A single histidine lies beside a leucine and an isoleucine on a largely helical, positively charged face of bacterial 30S ribosomal protein S9. That face is the target of a 79-residue, three-helix minibinder.

Target: MIGVQKVEVKVPKGEVPERGARKRAVARVWIWQKNNPNPTHEIFINRIPYDKYFQDKYLQIVVRRPFELTQRTEKYVVFATVEGGGPSAQAQAVAHGIAKALVKKEPDLRKILKLHGLLTRDPREVERKKYGRRKARKTQQWKKR

Starting binder: GNRELFDAVMEVNAAYLGRMAAKRARGEDEATPEEREEFMRLHARFLELRALLTANGVSGETFLRWLVEFADELERRAQ

The predicted pose of the binder on its target:
């Protein structure tokens, strides 16, 4: 299949976007179920397939990460708009918006996305929670296996 | 065994988050070439470990359930 871009993506009526942000970048992310489940990442950013919008393979991984961590690639289509910031901030804003949209569709995914740092604006907060409170940290020393 | 693989997944995620935090503490959004390679390596390692768990009979739904149980345990320890 030729990598033909689909520039006309129709958001289903009634879908409300989730806002993602990183530094000066702001994303608005709509997500809905695919008509036919498939392993292809159907992610469209500013009316362009995500891997054409972000040609940097690292940033493509950043955008895909919420789906790959939750194993929901086959289930959803993503339409996003993003503005402001540079490419890295934009990719992170989109990923943040995707994570929030996934939680809205499937609340059970919240703990998983939070555990992997995709719902927080400050990654150091997630790192601090991984270590736990000082008392809980002391109790967890056996995990140094 | 599956426990060791799951622990390795969580260590990879912690490493990813720690490096992301260190990058942001430098006041920079753009990853250096070395940082990009490391982030991509850590993500590839995550996918590899997940594939190993699948090969050992751990379904995607079981893996997600283990992640939830792990998160719940961390919350209980924090109380």
């Amino acid at each position: 299949m030729i990598g033909v871009q689909k520039v006309e993506v129709k958001v289903p009526k009634g879908e409300v976007p989730e806002r993602g942000a990183r530094k000066r970048a702001v994303a608005r992310v709509w997500i809905w179920q695919k008509n036919n489940p498939n392993p292809t990442h159907e992610i469209f950013i500013n009316r362009i397939p995500y891997d054409k919008y972000f040609q940097d393979k690292y940033l493509q991984i950043v955008v895909r990460r919420p789906f790959e961590l939750t194993q929901r690639t086959e289930k959803y289509v993503v339409f996003a708009t993003v503005e402001g910031g540079g490419p890295s901030a934009q990719a992170q804003a989109v990923a943040h918006g995707i994570a929030k949209a996934l939680v809205k569709k499937e609340p059970d995914l919240r703990k998983i996305l939070k555990l992997h740092g995709l719902l927080t604006r400050d990654p150091r907060e997630v790192e601090r929670k991984k270590y736990g409170r000082r008392k809980a940290r002391k109790t967890q020393q056996w995990k140094k296996r | 065994g599956n426990r060791e693989l799951f622990d390795a997944v969580m260590e990879v995620n912690a490493a990813y988050l720690g490096r992301m935090a260190a990058k942001r503490a430098r006041g920079e959004d753009e990853a250096t070439p070395e940082e990009r390679e490391e982030f991509m390596r850590l993500h590839a390692r995550f996918l590899e470990l997940r594939a190993l768990l699948t090969a050992n009979g751990v379904s995607g739904e079981t893996f997600l359930r283990w992640l939830v149980e792990f998160a719940d345990e961390l919350e209980r320890r924090a109380q």

All structures and outcomes here are computed, and none has been tested in the laboratory. Each variant is made from the reference, the best design so far, and compared with it. Replacements are always in the binder, and the residues they touch belong to the target.

## Variant 1

Phe70, in the binder's third helix, rests against target Leu115. What does Phe70Leu do?

Prediction: The score is essentially unchanged, and the reference stays. Leu70 makes no lasting contact, but the binder shifts and its Leu17 reaches Leu115, perhaps compensating.

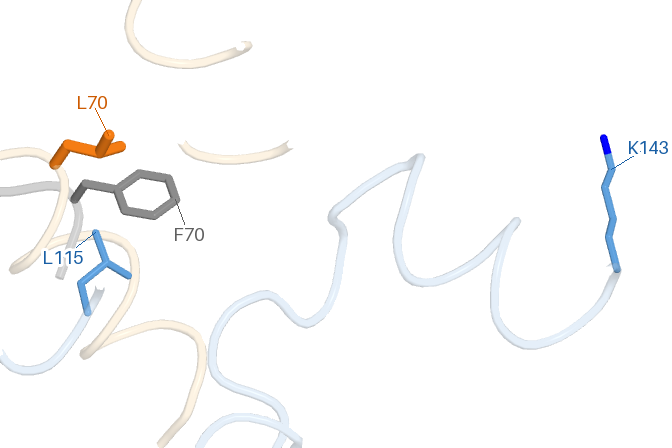
Phe70Leu near Leu115 and Lys143, with the old side chain gray, the new one orange and target residues blue. Here and below, any dashes link polar atoms that lie close in one sampled model; only those that persist from model to model count as bonds in the text.

## Variant 2

Ala21, in the first helix, grazes Arg124. His43, in the second, packs against Ile61 and hydrogen-bonds to Arg65 and Glu68. How does Ala21Asp + His43Asn fare?

Prediction: It is far superior by the score and becomes the reference. The binder repositions, with Asp21 against Val126 and Asn43 keeping Ile61 and the Glu68 bond. An acid may suit this basic target, but neither replacement can be credited separately.

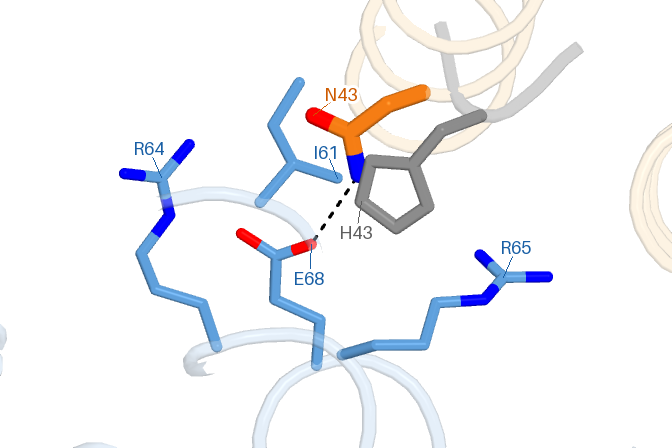
His43Asn with target Ile61, Arg65 and Glu68.

## Variant 3

Leu67, in the third helix, packs against Ile112. What follows from Leu67Val?

Prediction: The modelled interaction gets much weaker, so Leu67 stays. Valine still touches Ile112, but contacts with Lys23, Gln71 and Ala89 disappear elsewhere. A short side chain branched beside the backbone probably fits poorly here, and it also favors helices less.

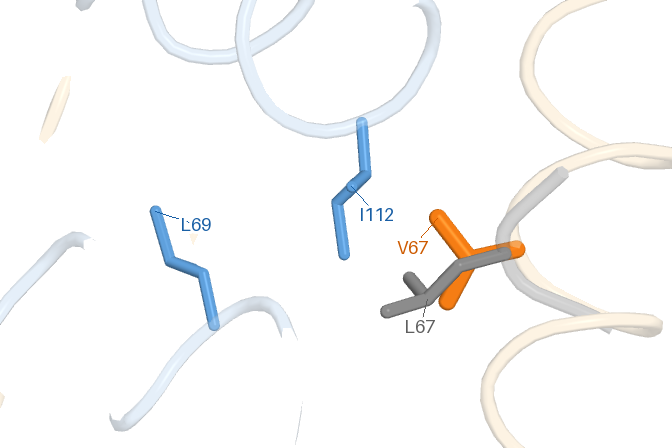
Leu67Val with target Leu69 and Ile112.

## Variant 4

What if the same leucine, lying against Ile112, undergoes Leu67Gln?

Prediction: This is expected to enhance affinity and is carried forward. Gln67 keeps Ile112 and hydrogen-bonds to His116 and the backbone of Leu69, although binder Asn43 loses its Glu68 bond. The polar tip may help, as may simply having a longer, more flexible side chain.

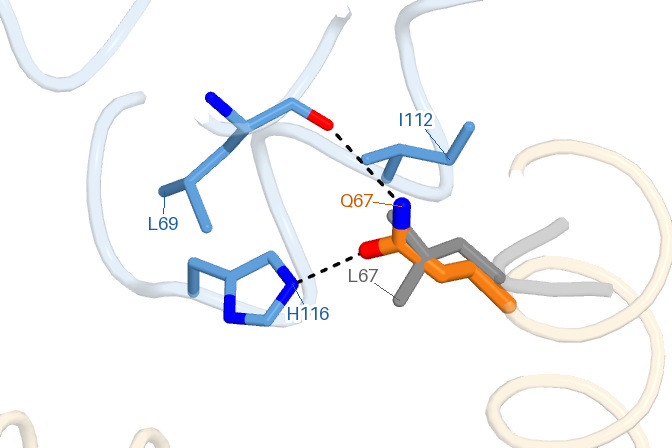
Leu67Gln with target Leu69, Ile112 and His116.

## Variant 5

Asn43 now touches only Ile61. Does Asn43His make a difference?

Prediction: It scores level with the reference and is not kept. Histidine holds Ile61 and restores the Glu68 hydrogen bond, which seems to add little by itself.

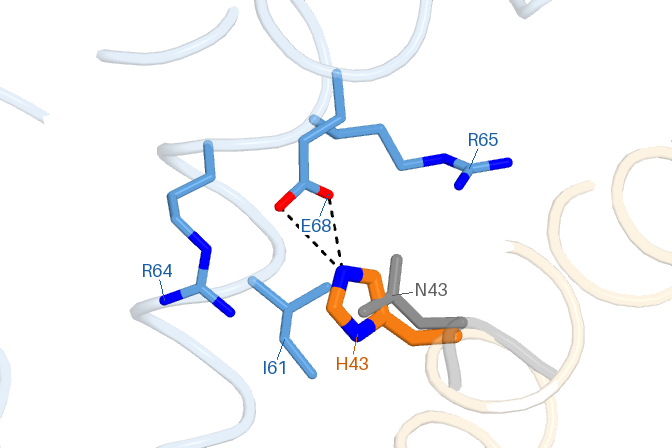
Asn43His with target Ile61, Arg65 and Glu68.

## Variant 6

Val12, in the first helix, has no steady partner, loop residue Ala31 lies against Tyr58, and Asn43 touches Ile61. What comes of Val12Ala + Ala31Pro + Asn43His?

Prediction: The variant scores above the reference and replaces it. Ala12 remains out of contact, Pro31 only brushes Tyr58, and His43 meets Ile61, Arg65 and Glu68. The binder shifts, bringing its Phe39 onto Ile61 and Val62. Since His43 alone was neutral, the gain probably needs at least one other replacement, perhaps through proline stiffening the loop.

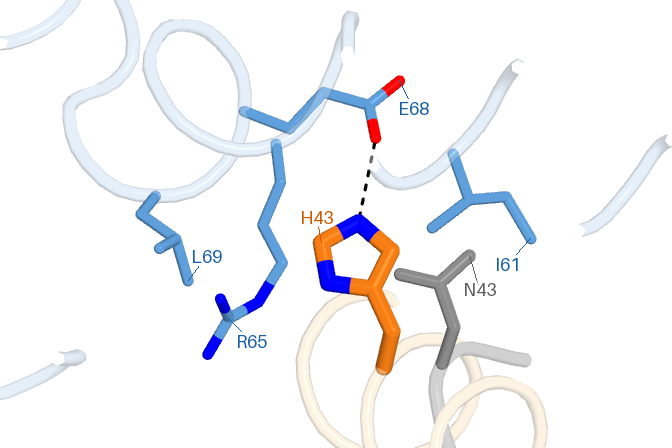
Asn43His with target Ile61, Arg65, Glu68 and Leu69.

## Variant 7

Arg24, in the first helix, bonds to Gln92 near the like-charged Arg22. Leu47, in the second, packs against Glu68, and Gln67 engages Leu69, Ile112 and His116. How does Arg24Tyr + Leu47Tyr + Gln67Val compare?

Prediction: It is predicted to bind far worse and is dropped. Tyr24 lies against Arg22, Tyr47 finds no partner, and Val67 keeps only Ile112. Valine is the likeliest cause, given variant 3, though the tyrosines may contribute.

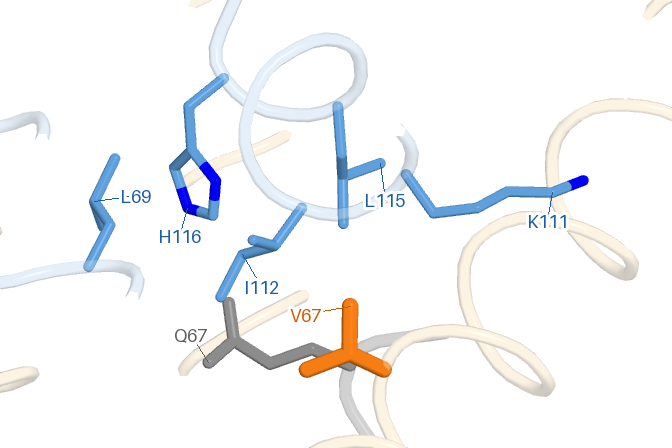
Gln67Val with target Leu69, Ile112 and His116.

## Variant 8

Loop residue Asp29 forms salt bridges with Arg22 and Lys23, Pro31 brushes Tyr58, and third-helix Leu64 covers Thr70, Gln71 and Ile112. What is the effect of Asp29Ala + Pro31Tyr + Leu64Thr?

Prediction: The score holds steady, as does the reference. Ala29 gives up both bridges, Tyr31 hardly reaches Tyr58, and Thr64 keeps Ile112 while hydrogen-bonding to Gln71. Neither the bridges nor the proline appears essential in this combination.

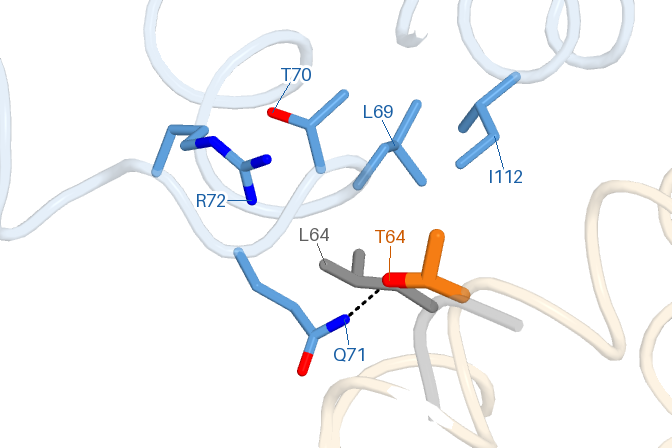
Leu64Thr with target Thr70, Gln71 and Ile112.

## Variant 9

Loop residue Glu30 pairs with Lys23 and bonds to Ser88. Late in the third helix, Leu74 skims Leu115 and Glu75 has no steady partner. What about Glu30Asp + Leu74His + Glu75Lys?

Prediction: Expected affinity is about the same, so nothing is adopted. The shorter Asp30 scarcely reaches its partners, His74 has none, and Lys75 sits near the like-charged Lys114. These peripheral positions seem to matter little.

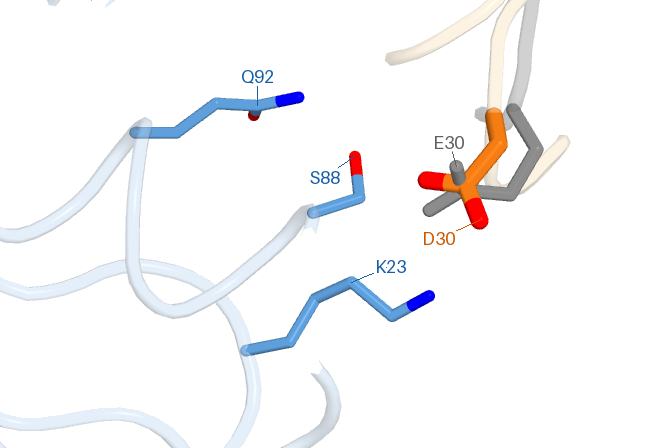
Glu30Asp with target Lys23, Ser88 and Gln92.

## Variant 10

Ala71, in the third helix, touches Leu115. How does Ala71Met score?

Prediction: It ties with the reference, which stays. Methionine spreads over Lys111, Lys114 and Leu115, while binder Met10 loses Leu115 and His116. The gain and loss may cancel.

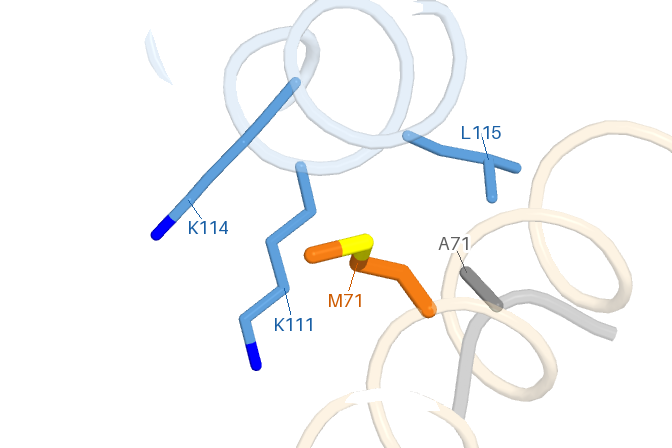
Ala71Met with target Lys111, Lys114 and Leu115.

## Variant 11

Gln67 packs against Ile112 and bonds to His116 and the Leu69 backbone. What happens with Gln67Met?

Prediction: The modelled interaction is about as strong, and glutamine is retained. Methionine keeps Ile112 but makes neither hydrogen bond. Its similar length and flexibility suggest that shape counts for more here than polarity.

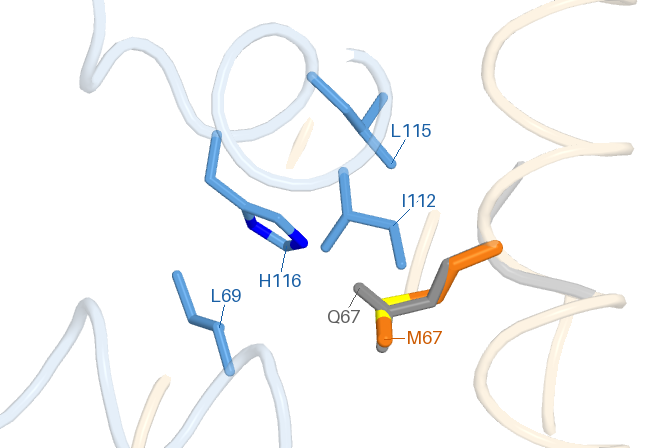
Gln67Met with target Leu69, Ile112 and His116.

## Variant 12

First-helix Leu17 lies against His116 and Gly117. Second-helix Arg36 bridges to Asp56 and packs against Tyr58. Where does Leu17Val + Arg36Pro land?

Prediction: It scores alongside the reference and is set aside. Val17 keeps His116 and Pro36 keeps Tyr58, so the Asp56 bridge looks dispensable. Proline may be tolerated because it falls near the start of the helix.

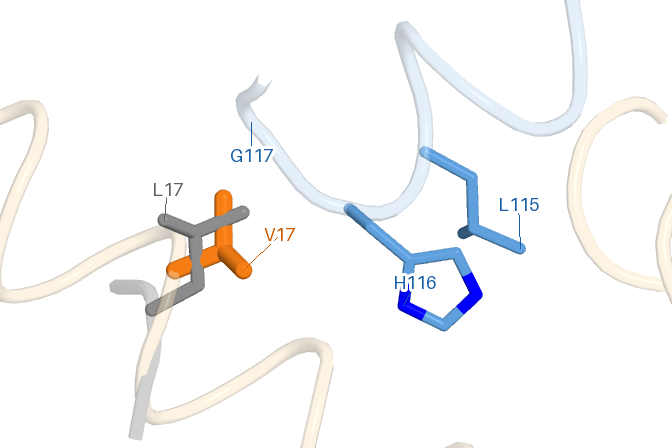
Leu17Val with target Leu115, His116 and Gly117.

## Variant 13

Leu17 touches His116 and Gly117, while Gln67 engages Leu69, Ile112 and His116. What does Leu17Tyr + Gln67Pro bring?

Prediction: The pair is expected to reduce affinity sharply and is discarded. Tyr17 touches His116 and bonds to Arg65, while Pro67 meets Lys111 and Ile112 without hydrogen bonds. A mid-helix proline probably distorts the backbone, though the tyrosine cannot be cleared.

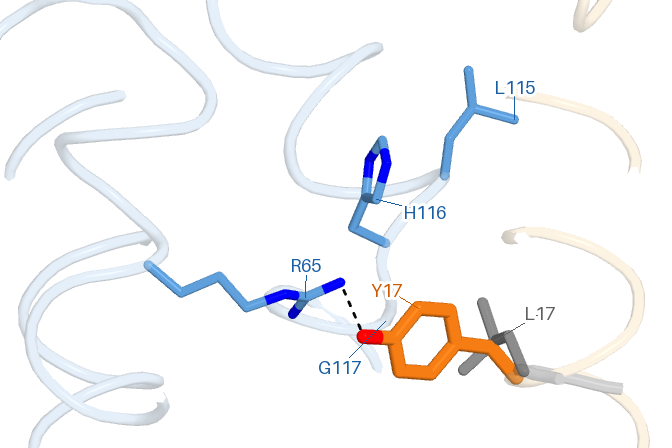
Leu17Tyr with target Arg65, His116 and Gly117.

## Variant 14

Asp29 pairs with Arg22 and Lys23. Second-helix Phe39 contacts Tyr58, Ile61, Val62 and Arg65, and Leu64 covers Thr70, Gln71 and Ile112. How does Asp29Glu + Phe39Tyr + Leu64Met perform?

Prediction: The score barely moves, and the reference stands. Each new residue keeps its predecessor's partners, presumably because acid, aromatic ring and hydrophobic chain are all conserved.

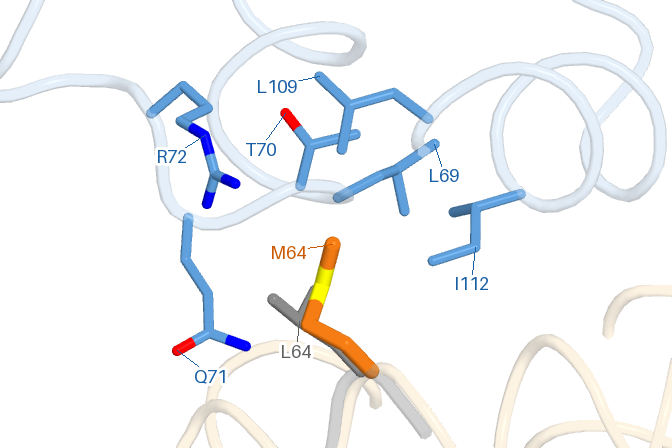
Leu64Met with target Thr70, Gln71 and Ile112.

## Variant 15

Ala71 rests on Leu115. What is the result of Ala71Gly?

Prediction: It is predicted to bind about equally well and is not adopted. Glycine scarcely touches Leu115, while binder Glu75 gains a bridge to Lys114. With methionine also neutral, size seems unimportant here.

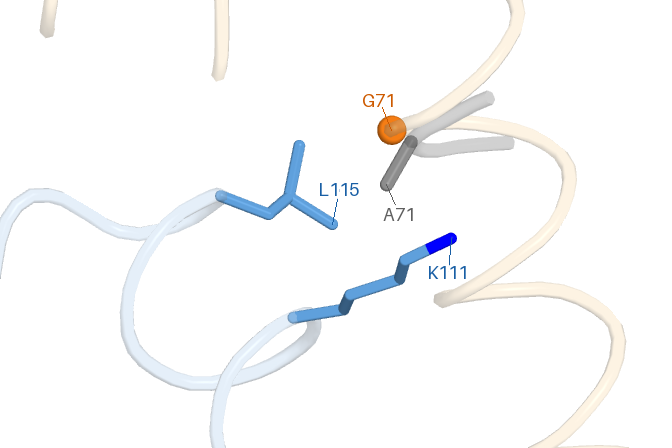
Ala71Gly with target Lys111 and Leu115.

## Variant 16

Glu30 engages Lys23 and Ser88, Leu64 covers Thr70, Gln71 and Ile112, and Gln67 meets Leu69, Ile112 and His116. How does Glu30Met + Leu64Lys + Gln67Glu fare?

Prediction: It is comparable by the score, leaving the reference in place. Met30 packs against Arg22, Lys23 and Gln92, and Lys64 trades its packing for a spot near the like-charged Arg72. Glu67 touches Ile112 and Leu115 and bonds to His116, plausibly standing in for glutamine because it has the same shape.

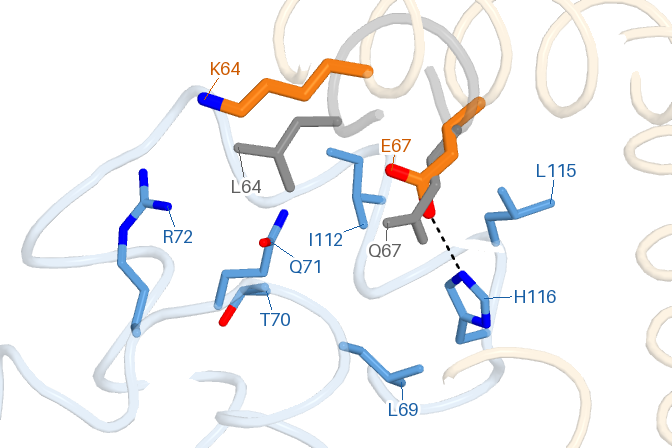
Gln67Glu and Leu64Lys with target Arg72, Ile112, Leu115 and His116.

## Variant 17

Leu64 lies across Thr70, Gln71 and Ile112. What does Leu64Ser do?

Prediction: Expected affinity is little changed, and leucine stays. Serine loses the packing but hydrogen-bonds to Gln71, as does binder Arg50. This spot appears to accept polar and hydrophobic residues alike.

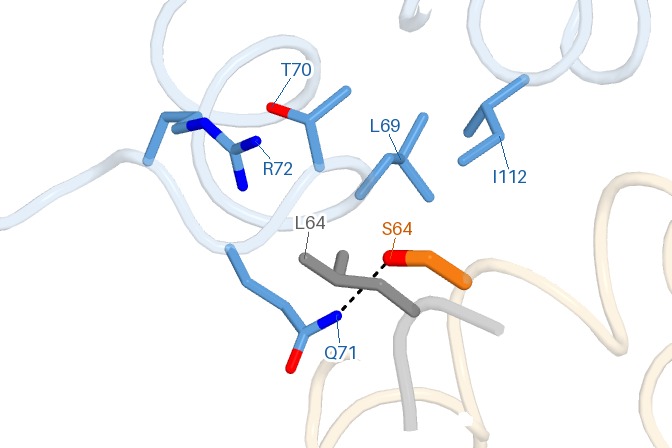
Leu64Ser with target Thr70, Gln71 and Ile112.

## Variant 18

His43 packs against Ile61 and Arg65 and bonds to Glu68, while Gln67 engages Leu69, Ile112 and His116. What follows from His43Lys + Gln67Leu?

Prediction: The variant scores far below the reference and is rejected. Lys43 keeps the packing but loses the Glu68 bond and puts positive charge beside Arg65. Leu67 touches Leu69 and Ile112 without hydrogen bonds. Leucine already trailed glutamine here, and charge repulsion may add to the loss.

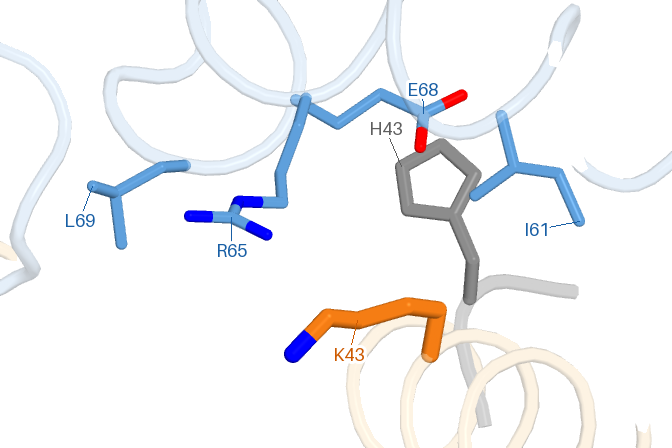
His43Lys with target Ile61, Arg65 and Glu68.

## Variant 19

Arg24 bonds to Gln92 close to Arg22, and Ala71 touches Leu115. How does Arg24Gln + Ala71Ser compare?

Prediction: The modelled interaction is much the same, so the reference remains. Gln24 moves onto Pro123, and Ser71 keeps Leu115. Relief from charge repulsion may offset the lost hydrogen bond.

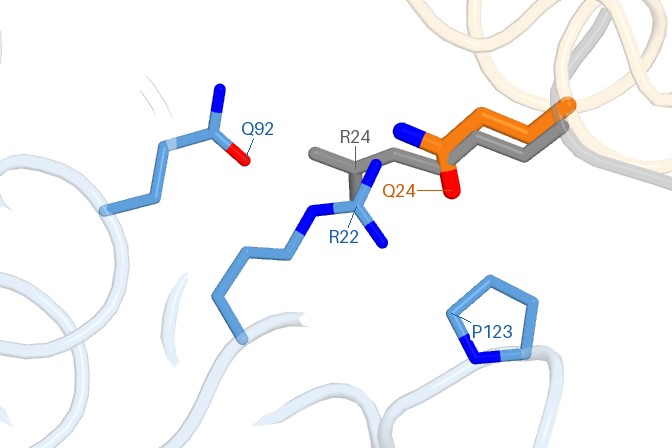
Arg24Gln with target Arg22, Gln92 and Pro123.

## What the target wants

The best design is variant 6, which carries Val12Ala + Ala21Asp + Ala31Pro + Leu67Gln, with His43 restored. It scores far above the start, and its interface is predicted with confidence.

Final binder: GNRELFDAVMEANAAYLGRMDAKRARGEDEPTPEEREEFMRLHARFLELRALLTANGVSGETFLRWQVEFADELERRAQ

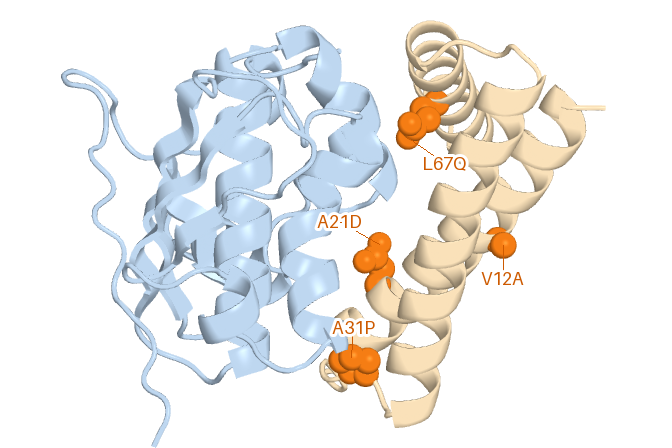
The final complex, with the target pale blue, the binder pale orange and side chains that differ from the start as orange spheres.

The predictions favor a long, flexible side chain at binder position 67, against target Ile112 and near His116. Glutamine and methionine serve equally, and glutamate is tolerated in combination. Leucine is inferior, and valine and proline occur only in designs that score far lower.

The binder's second helix supplies the other main surface. Phe39 and Met40 cover the target's Tyr58 and Ile61, with tyrosine also accepted at 39. Position 43 takes histidine or asparagine between target Ile61 and Glu68, whereas lysine near Arg65 is suspect.

Binder Ala12, Asp21 and Pro31 are worth keeping because they arrive with gains, although their individual roles are unresolved. Binder positions 64 and 71 accept varied side chains, and the loop's salt bridges to target Arg22 and Lys23 appear optional. The predictions therefore favor a good fit at 67, an intact third helix and no added positive charge at 43 over extra contacts around the rim.